Biochemist: The target is a LuxR family transcriptional regulator from Actinomycetes: MAAVAPGPLSALTPQQLRVARHVAEGLTNREVAAVLALSHRTVDHHLRNVFAALGIRSRVQLVHALIPLSPRPAEARR

The starting antibody Fv, numbered sequentially along each chain, is: VH: QVQLVQSGAEVKKPGSSVKVSCKVSGGISSSNSSNWVRQAPGQGLEWMGRIFIRLGITNYAQKFQGRVTITADESTSTAYMELSSLRSEDTAVYYCARRSKEKATSIWGQGTMVTVSS VL: DIQMTQSPSSLSASVGDRVTITCQASQDIGPFLNWYQHKPGKAPNLLISDATIRNTGVPSRFSGSGSGTHFTFTISSLQPEDIATYYCQHKYLLFDTTFGQGTKLEIK

Predicted complex (target, then binder):
């Protein structure tokens, strides 16, 4: 079972996923732009679209959306 | 230039626990996550888990769920991996790894040999 | 739970040869696969990210291709310093979780 619906993640382009991954790793939009050789405005645009597509408002929510479903059968929380 | 410095080699008895530390030094340009990977003699690389340090979110490989605990102390720039209920099969070199923000490349610690024997 | 199968498990080639290693994922992972080089006594070294992107400082003889479930790593002209074990690793969405079993590369 996915923690976030697979449909919203499957709607992201590869570049949007790259932006999302770097942001979840703690890079600022400027740092992501430098790494991907994009303008920071392009990164802002991609990130905005990622948030909208995933229905999220924060980087914490982004990290949770990108982590695989928490493993059970042992002790998982949240 | 960011470096990851791990604690020294350890010899442990079966059934005990080991806690390996990984300190970031040099720069501050490292990513929010700290990953742990091990390699047993003659075996391939095996991802164990990670922590998103500032968020406290952890993510463990199913094989290690229930035996591994990854923590971090941001004030000392140190991450920790503790593996409990040790067996001889846990004999391995344990690595910590983080991502450089500047170069989008991986930064790895030097490795910590943990030997589990009676 | 995504399985990564590398082929071959070991390979012997001469300096100057073109070397190809493949990796197959048990399900579609898009382009999200990394290639690592691991030399004895050293930490693993990330060469290729997202199937095709060479990391800074990685020689141009190293390349990667593929998407979905089938991925290829190529050394266009093998050099003596390329002796290592090579691993693919899937990048499940954002976070690396499983390595292939490795390909040990030796020089004849």
């Amino acid at each position: 079972m996915a923690a976030v619906a697979p449909g919203p993640l499957s709607a992201l382009t590869p570049q949007q996923l790259r932006v999302a991954r770097h942001v979840a790793e703690g890079l600022t939009n400027r740092e992501v732009a430098a790494v991907l050789a994009l303008s920071h405005r392009t990164v802002d645009h991609h990130l905005r679209n990622v948030f909208a597509a995933l229905g999220i408002r924060s980087r914490v929510q982004l990290v949770h959306a990108l982590i695989p479903l928490s493993p059970r059968p042992a002790e998982a929380r949240r | 230039q960011v470096q990851l410095v791990q604690s020294g080699a350890e010899v442990k008895k079966p059934g005990s626990s080991v806690k390996v530390s990984c300190k970031v030094s040099g720069g501050i340009s490292s990513s929010n996550s700290s990953n742990w990977v091990r390699q047993a003699p003659g075996q391939g690389l095996e991802w164990m888990g990670r922590i998103f340090i500032r968020l406290g979110i952890t993510n463990y490989a199913q094989k290690f769920q229930g035996r591994v605990t990854i923590t971090a102390d941001e004030s000392t720039s140190t991450a920790y991996m503790e593996l409990s209920s040790l067996r001889s099969e846990d004999t391995a070199v344990y690595y910590c790894a983080r991502r450089s923000k500047e170069k989008a490349t991986s930064i790895w610690g030097q490795g910590t040999m943990v030997t589990v024997s009676s | 739970d995504i399985q990564m199968t590398q082929s071959p498990s070991s390979l012997s080639a001469s300096v100057g040869d073109r070397v190809t290693i493949t990796c197959q994922a048990s399900q579609d992972i898009g382009p999200f696969l990394n290639w690592y080089q691991h030399k004895p006594g050293k930490a693993p070294n990330l060469l290729i990210s997202d199937a095709t992107i060479r990391n800074t400082g990685v020689p141009s003889r190293f390349s990667g291709s593929g998407s979905g479930t089938h991925f290829t790593f190529t050394i266009s002209s093998l050099q003596p310093e390329d002796i290592a074990t090579y691993y693919c690793q899937h990048k499940y969405l954002l976070f690396d979780t499983t390595f292939g079993q490795g390909t040990k590369l030796e020089i004849k």

Structural biologist: All structures and binding effects here are computed, not measured in a laboratory.

Biochemist: Heavy-chain Lys101 packs on target Leu27, while light-chain Tyr92 has no steady contact. Predicted gain, loss or no change from heavy-chain Lys101→Arg + light-chain Tyr92→Asp?

Structural biologist: A predicted loss, so the starting design remains the parent, our running best. The variant has no reliable pose, and neither replacement can be singled out.

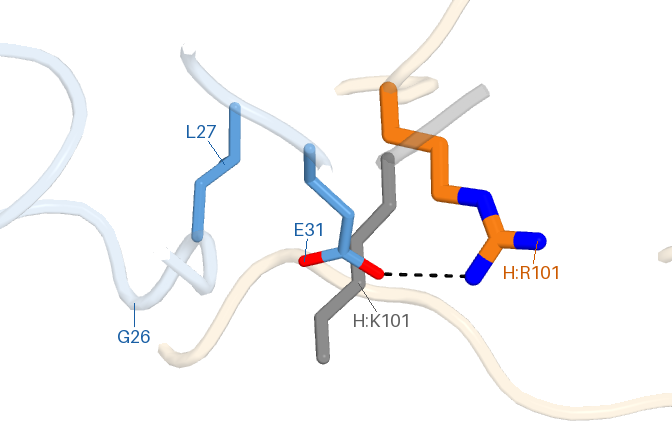
Heavy-chain Lys101→Arg near target Gly26, Leu27 and Glu31, with the old side chain gray, the new one orange and target residues blue. Only one of the repeated predictions is pictured each time, with dashes for its possible hydrogen bonds; only those that persist from model to model count as bonds in the text.

Biochemist: Heavy-chain Leu55 rests on target Val60 and Val63. What would you expect from Leu55→Ile?

Structural biologist: Expect roughly unchanged binding; the parent stays. Isoleucine keeps only Val63, and light-chain Leu93 leaves target Leu9 and Leu66, apparently at little cost.

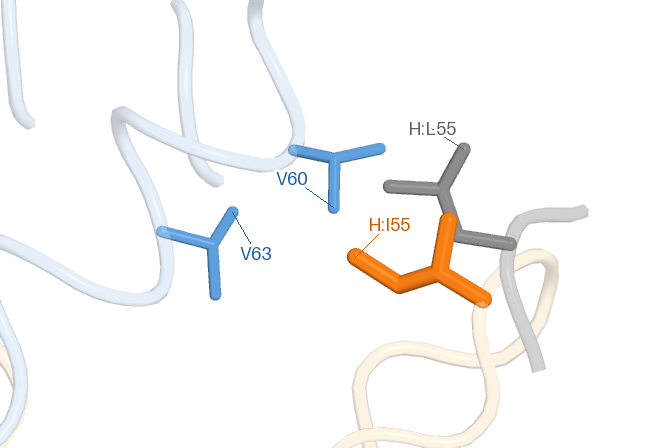
Heavy-chain Leu55→Ile with target Val60 and Val63.

Biochemist: Heavy-chain Ile57 lies against target Val63 and His64. What is the expected affinity change for Ile57→Gly?

Structural biologist: A predicted decrease, so we drop it. The pose shifts, glycine merely grazes target Leu69, Ser70 and Arg72, and heavy-chain Phe52 loses Val63. Isoleucine's bulk probably seats this loop on the helix.

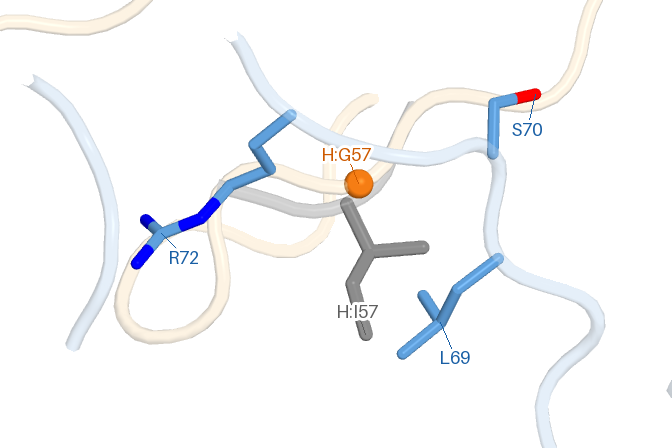
Heavy-chain Ile57→Gly with target Leu69, Ser70 and Arg72, the old binder overlaid on the new pose.

Biochemist: Light-chain Tyr92 has no steady partner. Gain, loss or no change from Tyr92→Trp?

Structural biologist: No predicted change, and tyrosine stays. The larger ring reaches target Leu17, but that seems to add little.

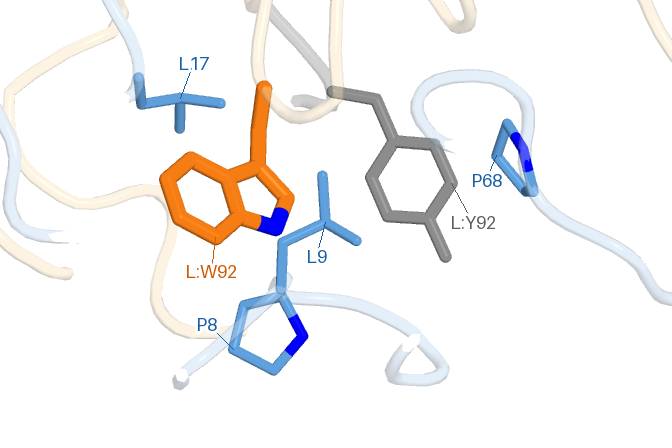
Light-chain Tyr92→Trp near target Pro8, Leu9, Leu17 and Pro68.

Biochemist: Light-chain Phe95 packs against target Leu66 and Ile67. What would you expect from Phe95→Tyr?

Structural biologist: Expect similar binding, so we keep phenylalanine. Tyrosine settles on target Pro68 instead, plausibly an even exchange of nonpolar surfaces.

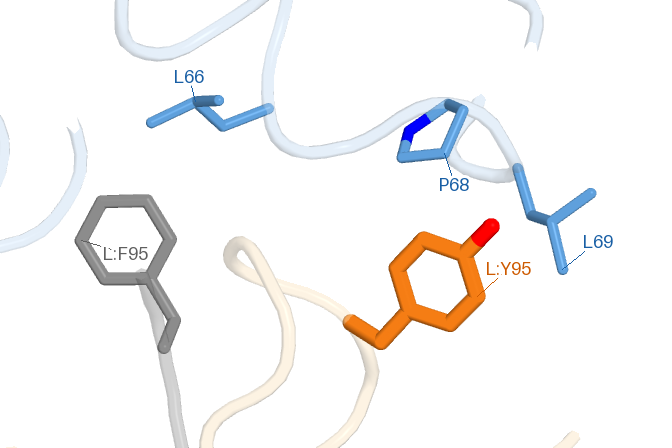
Light-chain Phe95→Tyr with target Leu66, Pro68 and Leu69, the old binder overlaid on the new pose.

Biochemist: Light-chain Thr97 makes no lasting target contact. What is the expected affinity change for Thr97→Tyr?

Structural biologist: A predicted increase, making this the parent. Tyrosine hydrogen-bonds to target Glu25, probably because it carries its hydroxyl much farther than threonine. Heavy-chain Lys101 also gains packing on target Glu31.

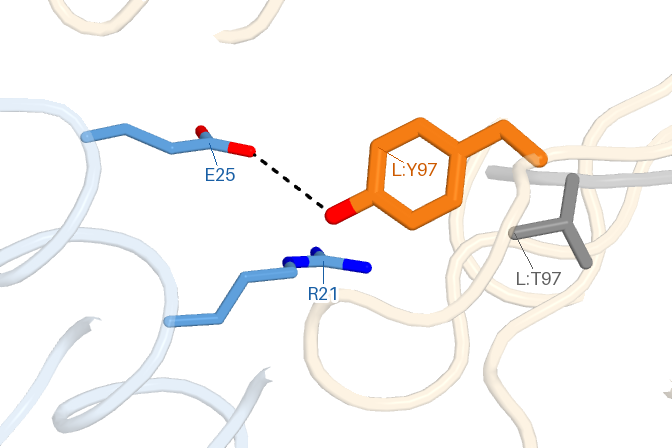
Light-chain Thr97→Tyr with target Arg21 and Glu25.

Biochemist: Heavy-chain Phe52 now touches target Val63, and light-chain Phe95 touches Pro68. Gain, loss or no change from heavy-chain Phe52→Asp + light-chain Phe95→Trp?

Structural biologist: A predicted loss; neither is kept. Tryptophan covers target Leu66, Ile67 and Pro68, but aspartate only brushes Ala24, and heavy-chain Ile57 loses Val63. A charge beside that hydrophobic patch may be the trouble, though the pairing prevents certainty.

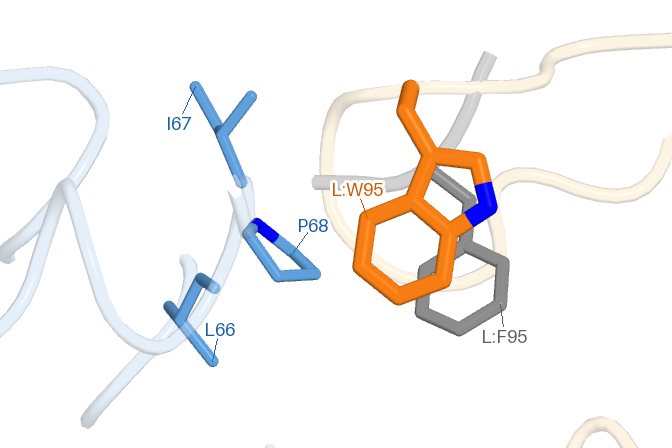
Light-chain Phe95→Trp with target Leu66, Ile67 and Pro68.

Biochemist: Heavy-chain Ser31 skims target Glu25, and heavy-chain Leu55 sits on Val60 and Val63. What would you expect from Ser31→Arg + Leu55→Tyr?

Structural biologist: Expect stronger binding, and both carry forward. Arginine finds no steady partner. Tyrosine keeps both valines, adds target Ala24 and Arg59, and hydrogen-bonds to the Val23 backbone. Heavy-chain Ser33 and Arg54 gain hydrogen bonds to the backbone of target Glu25 and Gly26, respectively. Tyrosine's broad ring and polar tip look well suited here, but neither replacement is tested alone.

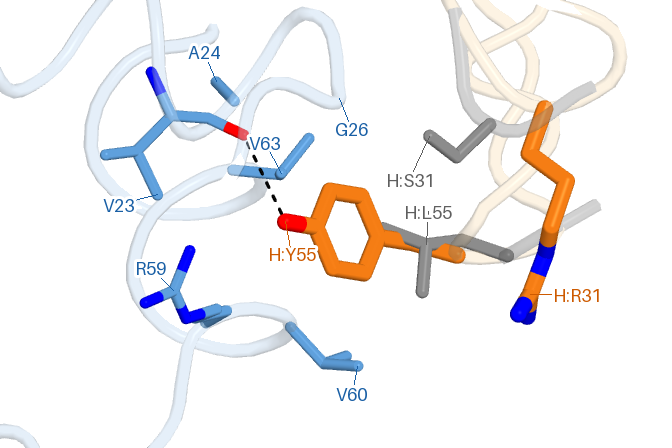
Heavy-chain Ser31→Arg + Leu55→Tyr with target Val23, Ala24, Gly26, Arg59, Val60 and Val63.

Biochemist: Light-chain Lys91 makes a backbone hydrogen bond with target Arg21. What is the expected affinity change for Lys91→Arg?

Structural biologist: None to speak of is predicted, so lysine stays. Arginine keeps that bond and forms a salt bridge with target Glu25, but its charge sits close to Arg21. Attraction and repulsion may cancel.

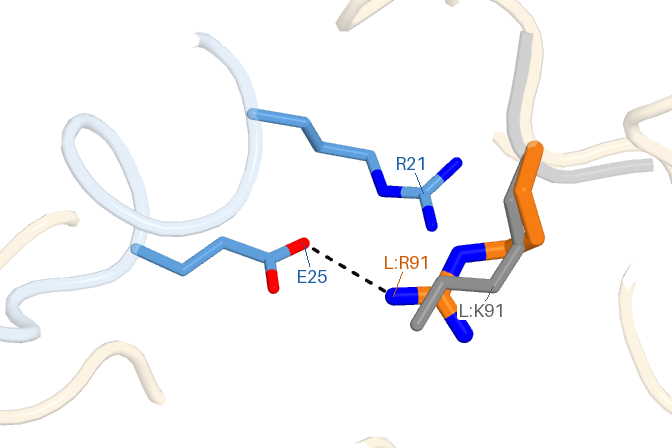
Light-chain Lys91→Arg with target Arg21 and Glu25.

Biochemist: Heavy-chain Arg50 hardly reaches target Ile67. Gain, loss or no change from Arg50→Tyr?

Structural biologist: A large predicted loss, and we discard it. Tyrosine's contact is equally faint, so local contacts don't explain this. Heavy-chain Ser33 and Arg54 lose their bonds to target Glu25 and Gly26, suggesting that Arg50 supports those loops indirectly.

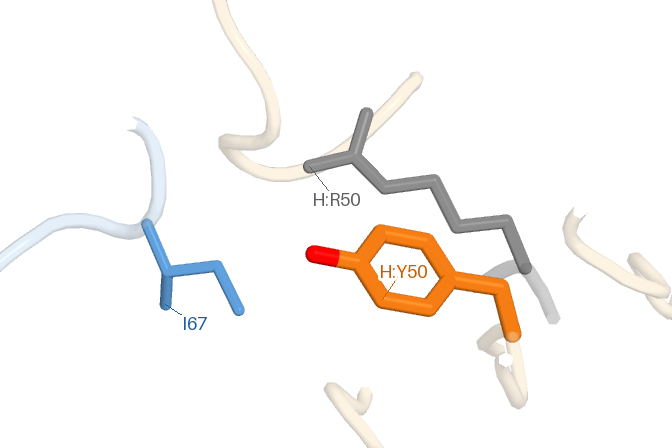
Heavy-chain Arg50→Tyr with target Ile67.

Biochemist: Heavy-chain Lys101 leans on target Glu31. What would you expect from Lys101→Ser?

Structural biologist: Expect tighter binding; this becomes the parent. Serine keeps the packing and hydrogen-bonds to Glu31, while light-chain Gln27 gains a bond to the target Val4 backbone. Lysine forms no salt bridge here despite its charge, so a short hydrogen-bond donor may simply fit better.

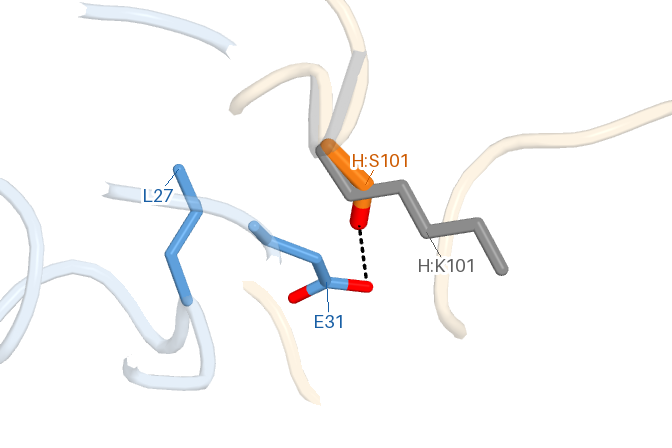
Heavy-chain Lys101→Ser with target Leu27 and Glu31.

Biochemist: Light-chain Phe95 now contacts target Ala3, Val4 and Pro68. What is the expected affinity change for Phe95→Leu?

Structural biologist: Essentially none is predicted, and the parent stands. Leucine retains only Pro68, and light-chain Gln27 and Tyr97 lose their bonds to target Val4 and Glu25. The position seems tolerant, and Tyr97's bond may not be its whole contribution.

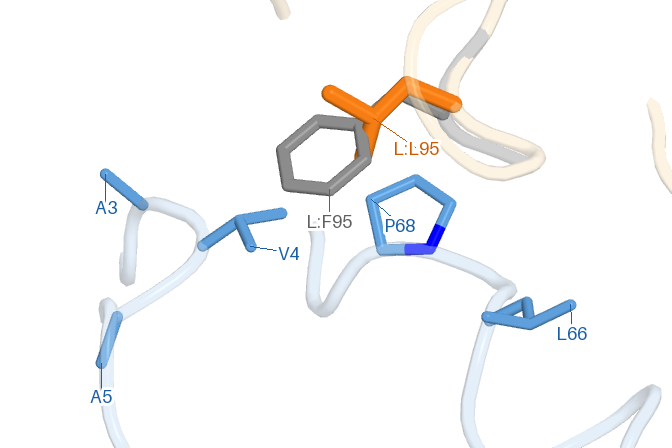
Light-chain Phe95→Leu with target Ala3, Val4, Ala5, Leu66 and Pro68.

Biochemist: Heavy-chain Arg99 hydrogen-bonds to target His22, forms a salt bridge with Glu25, and packs on both and on Leu27. Gain, loss or no change from Arg99→Trp?

Structural biologist: A large predicted loss, so arginine stays. Tryptophan makes no steady target contact. A rigid, neutral ring presumably cannot replace arginine's reach and charge.

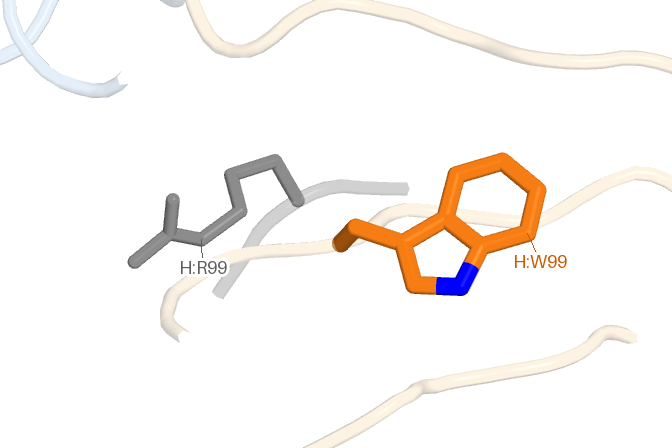
Heavy-chain Arg99→Trp, the old binder overlaid on the new pose, with no target residue close enough to draw.

Biochemist: Light-chain Phe32 covers target Pro14 and Leu17. What would you expect from Phe32→Leu?

Structural biologist: Expect weaker binding, so we leave it out. Leucine keeps Leu17 but trades Pro14 for Arg21, and light-chain Gln27 and Tyr97 lose hydrogen bonds to the target. A flat aromatic ring probably suits the proline better.

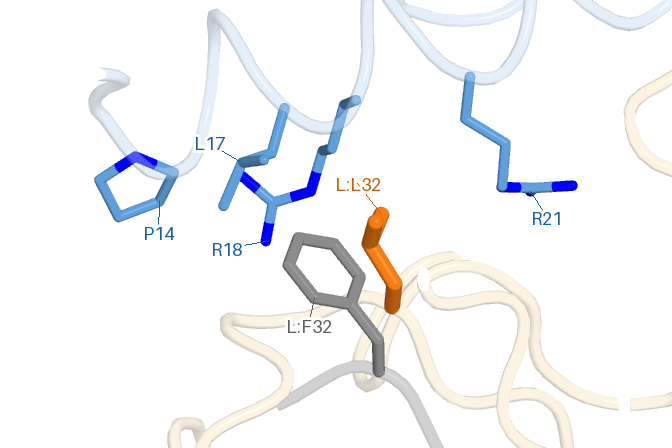
Light-chain Phe32→Leu with target Pro14, Leu17, Arg18 and Arg21.

Biochemist: Heavy-chain Ser33 packs on target Glu25, their backbones hydrogen-bonded. What is the expected affinity change for Ser33→Asn?

Structural biologist: A predicted decrease, and serine stays. Asparagine makes the same contacts, so they don't explain the result.

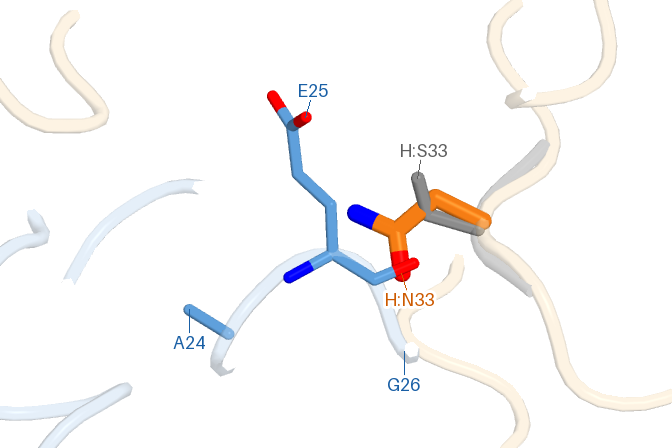
Heavy-chain Ser33→Asn with target Ala24, Glu25 and Gly26.

Biochemist: Heavy-chain Ser100 just brushes target Leu27. Gain, loss or no change from Ser100→Met?

Structural biologist: No predicted change, so the parent stays. Methionine engages Leu27 no better, suggesting that its extra length finds nothing to cover. Light-chain Tyr97 again loses its bond to target Glu25 without evident cost.

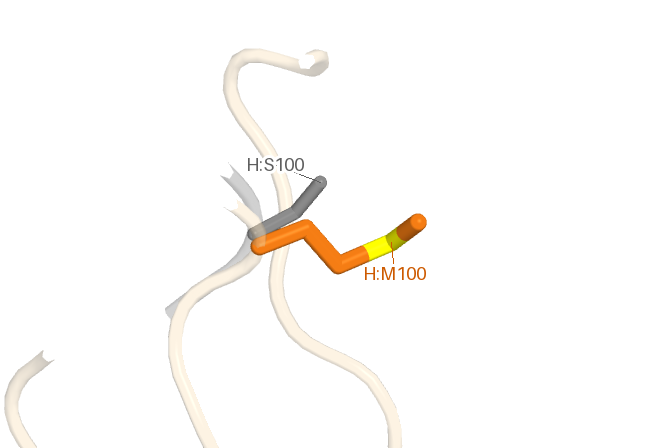
Heavy-chain Ser100→Met, with no target residue close enough to draw.

Biochemist: Heavy-chain Phe52 packs on target Ala24, Val63 and Ile67, while light-chain Pro31 grazes Pro14 and Arg18. What would you expect from heavy-chain Phe52→Leu + light-chain Pro31→Ile?

Structural biologist: Expect about the same binding; neither is adopted. Leucine only skims Ala24 and Val63, and isoleucine remains as marginal as proline. Staying nonpolar may suffice at heavy-chain position 52, though the paired replacements could mask each other.

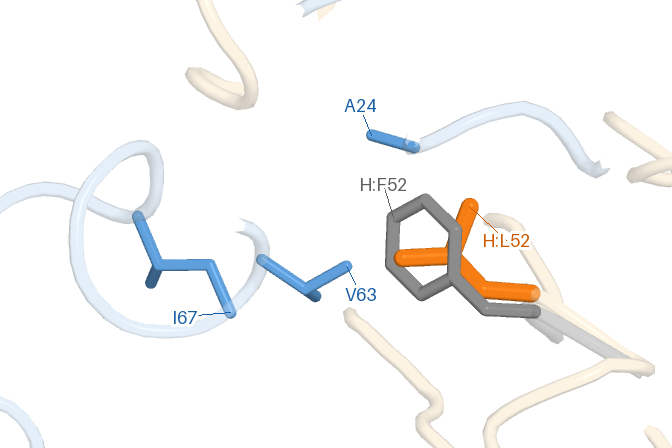
Heavy-chain Phe52→Leu with target Ala24, Val63 and Ile67.

Biochemist: Heavy-chain Arg99 still engages target His22, Glu25 and Leu27. What is the expected affinity change for Arg99→Pro?

Structural biologist: A predicted decrease, so we reject it. Proline scarcely reaches Glu25 and Leu27, and heavy-chain Ser101 loses its bond to target Glu31. As with tryptophan, losing arginine's polar network is the likely cause.

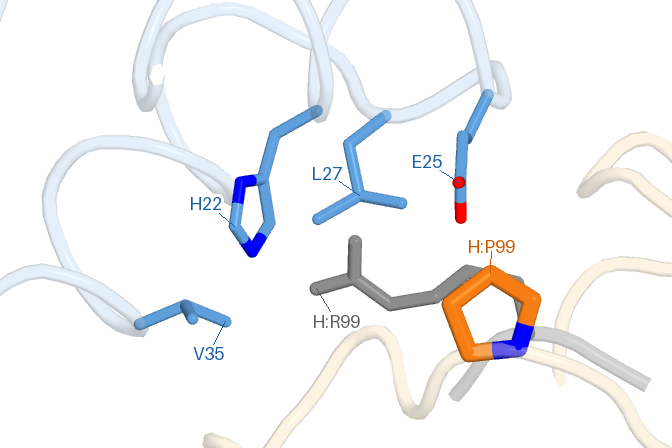
Heavy-chain Arg99→Pro with target His22, Glu25, Leu27 and Val35.

Biochemist: Which design comes out best overall?

Structural biologist: The one combining light-chain Thr97→Tyr with heavy-chain Ser31→Arg + Leu55→Tyr + Lys101→Ser. It is predicted to bind far better than the start, with a confidently modelled interface.

Its sequence is: VH: QVQLVQSGAEVKKPGSSVKVSCKVSGGISSRNSSNWVRQAPGQGLEWMGRIFIRYGITNYAQKFQGRVTITADESTSTAYMELSSLRSEDTAVYYCARRSSEKATSIWGQGTMVTVSS VL: DIQMTQSPSSLSASVGDRVTITCQASQDIGPFLNWYQHKPGKAPNLLISDATIRNTGVPSRFSGSGSGTHFTFTISSLQPEDIATYYCQHKYLLFDYTFGQGTKLEIK

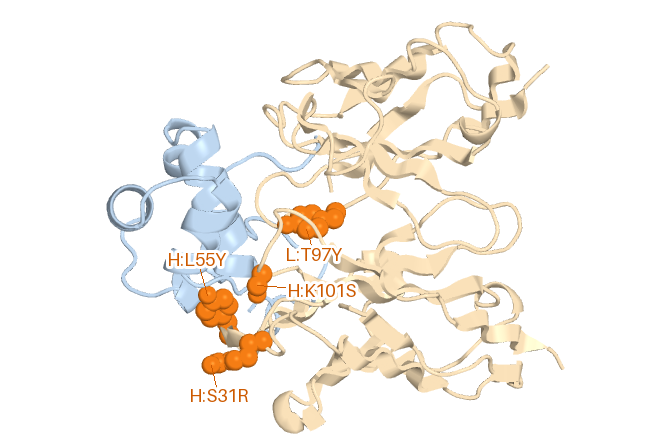
The final complex, with the target pale blue, the binder pale orange and side chains that differ from the start as orange spheres.

Biochemist: What does this target want from a binder?

Structural biologist: The predictions favor polar partners around target His22, Glu25 and Glu31: a long, positive arginine at heavy-chain 99, small serines at heavy-chain 33 and 101, and tyrosine at light-chain 97.

On the hydrophobic patch around target Val60, Val63 and Ile67, they favor substantial nonpolar side chains at heavy-chain 52 and 57, and probably tyrosine at heavy-chain 55, which also bonds to the target backbone. Target Pro14 and Leu17 suit an aromatic ring at light-chain 32, whereas light-chain 95 accepts phenylalanine, tyrosine or leucine.

The predictions argue against removing heavy-chain Arg99, stripping heavy-chain Ile57 to glycine, enlarging heavy-chain Ser33 to asparagine and, less certainly, putting an acid at heavy-chain 52. They also favor keeping heavy-chain Arg50, which appears to matter despite making almost no target contact.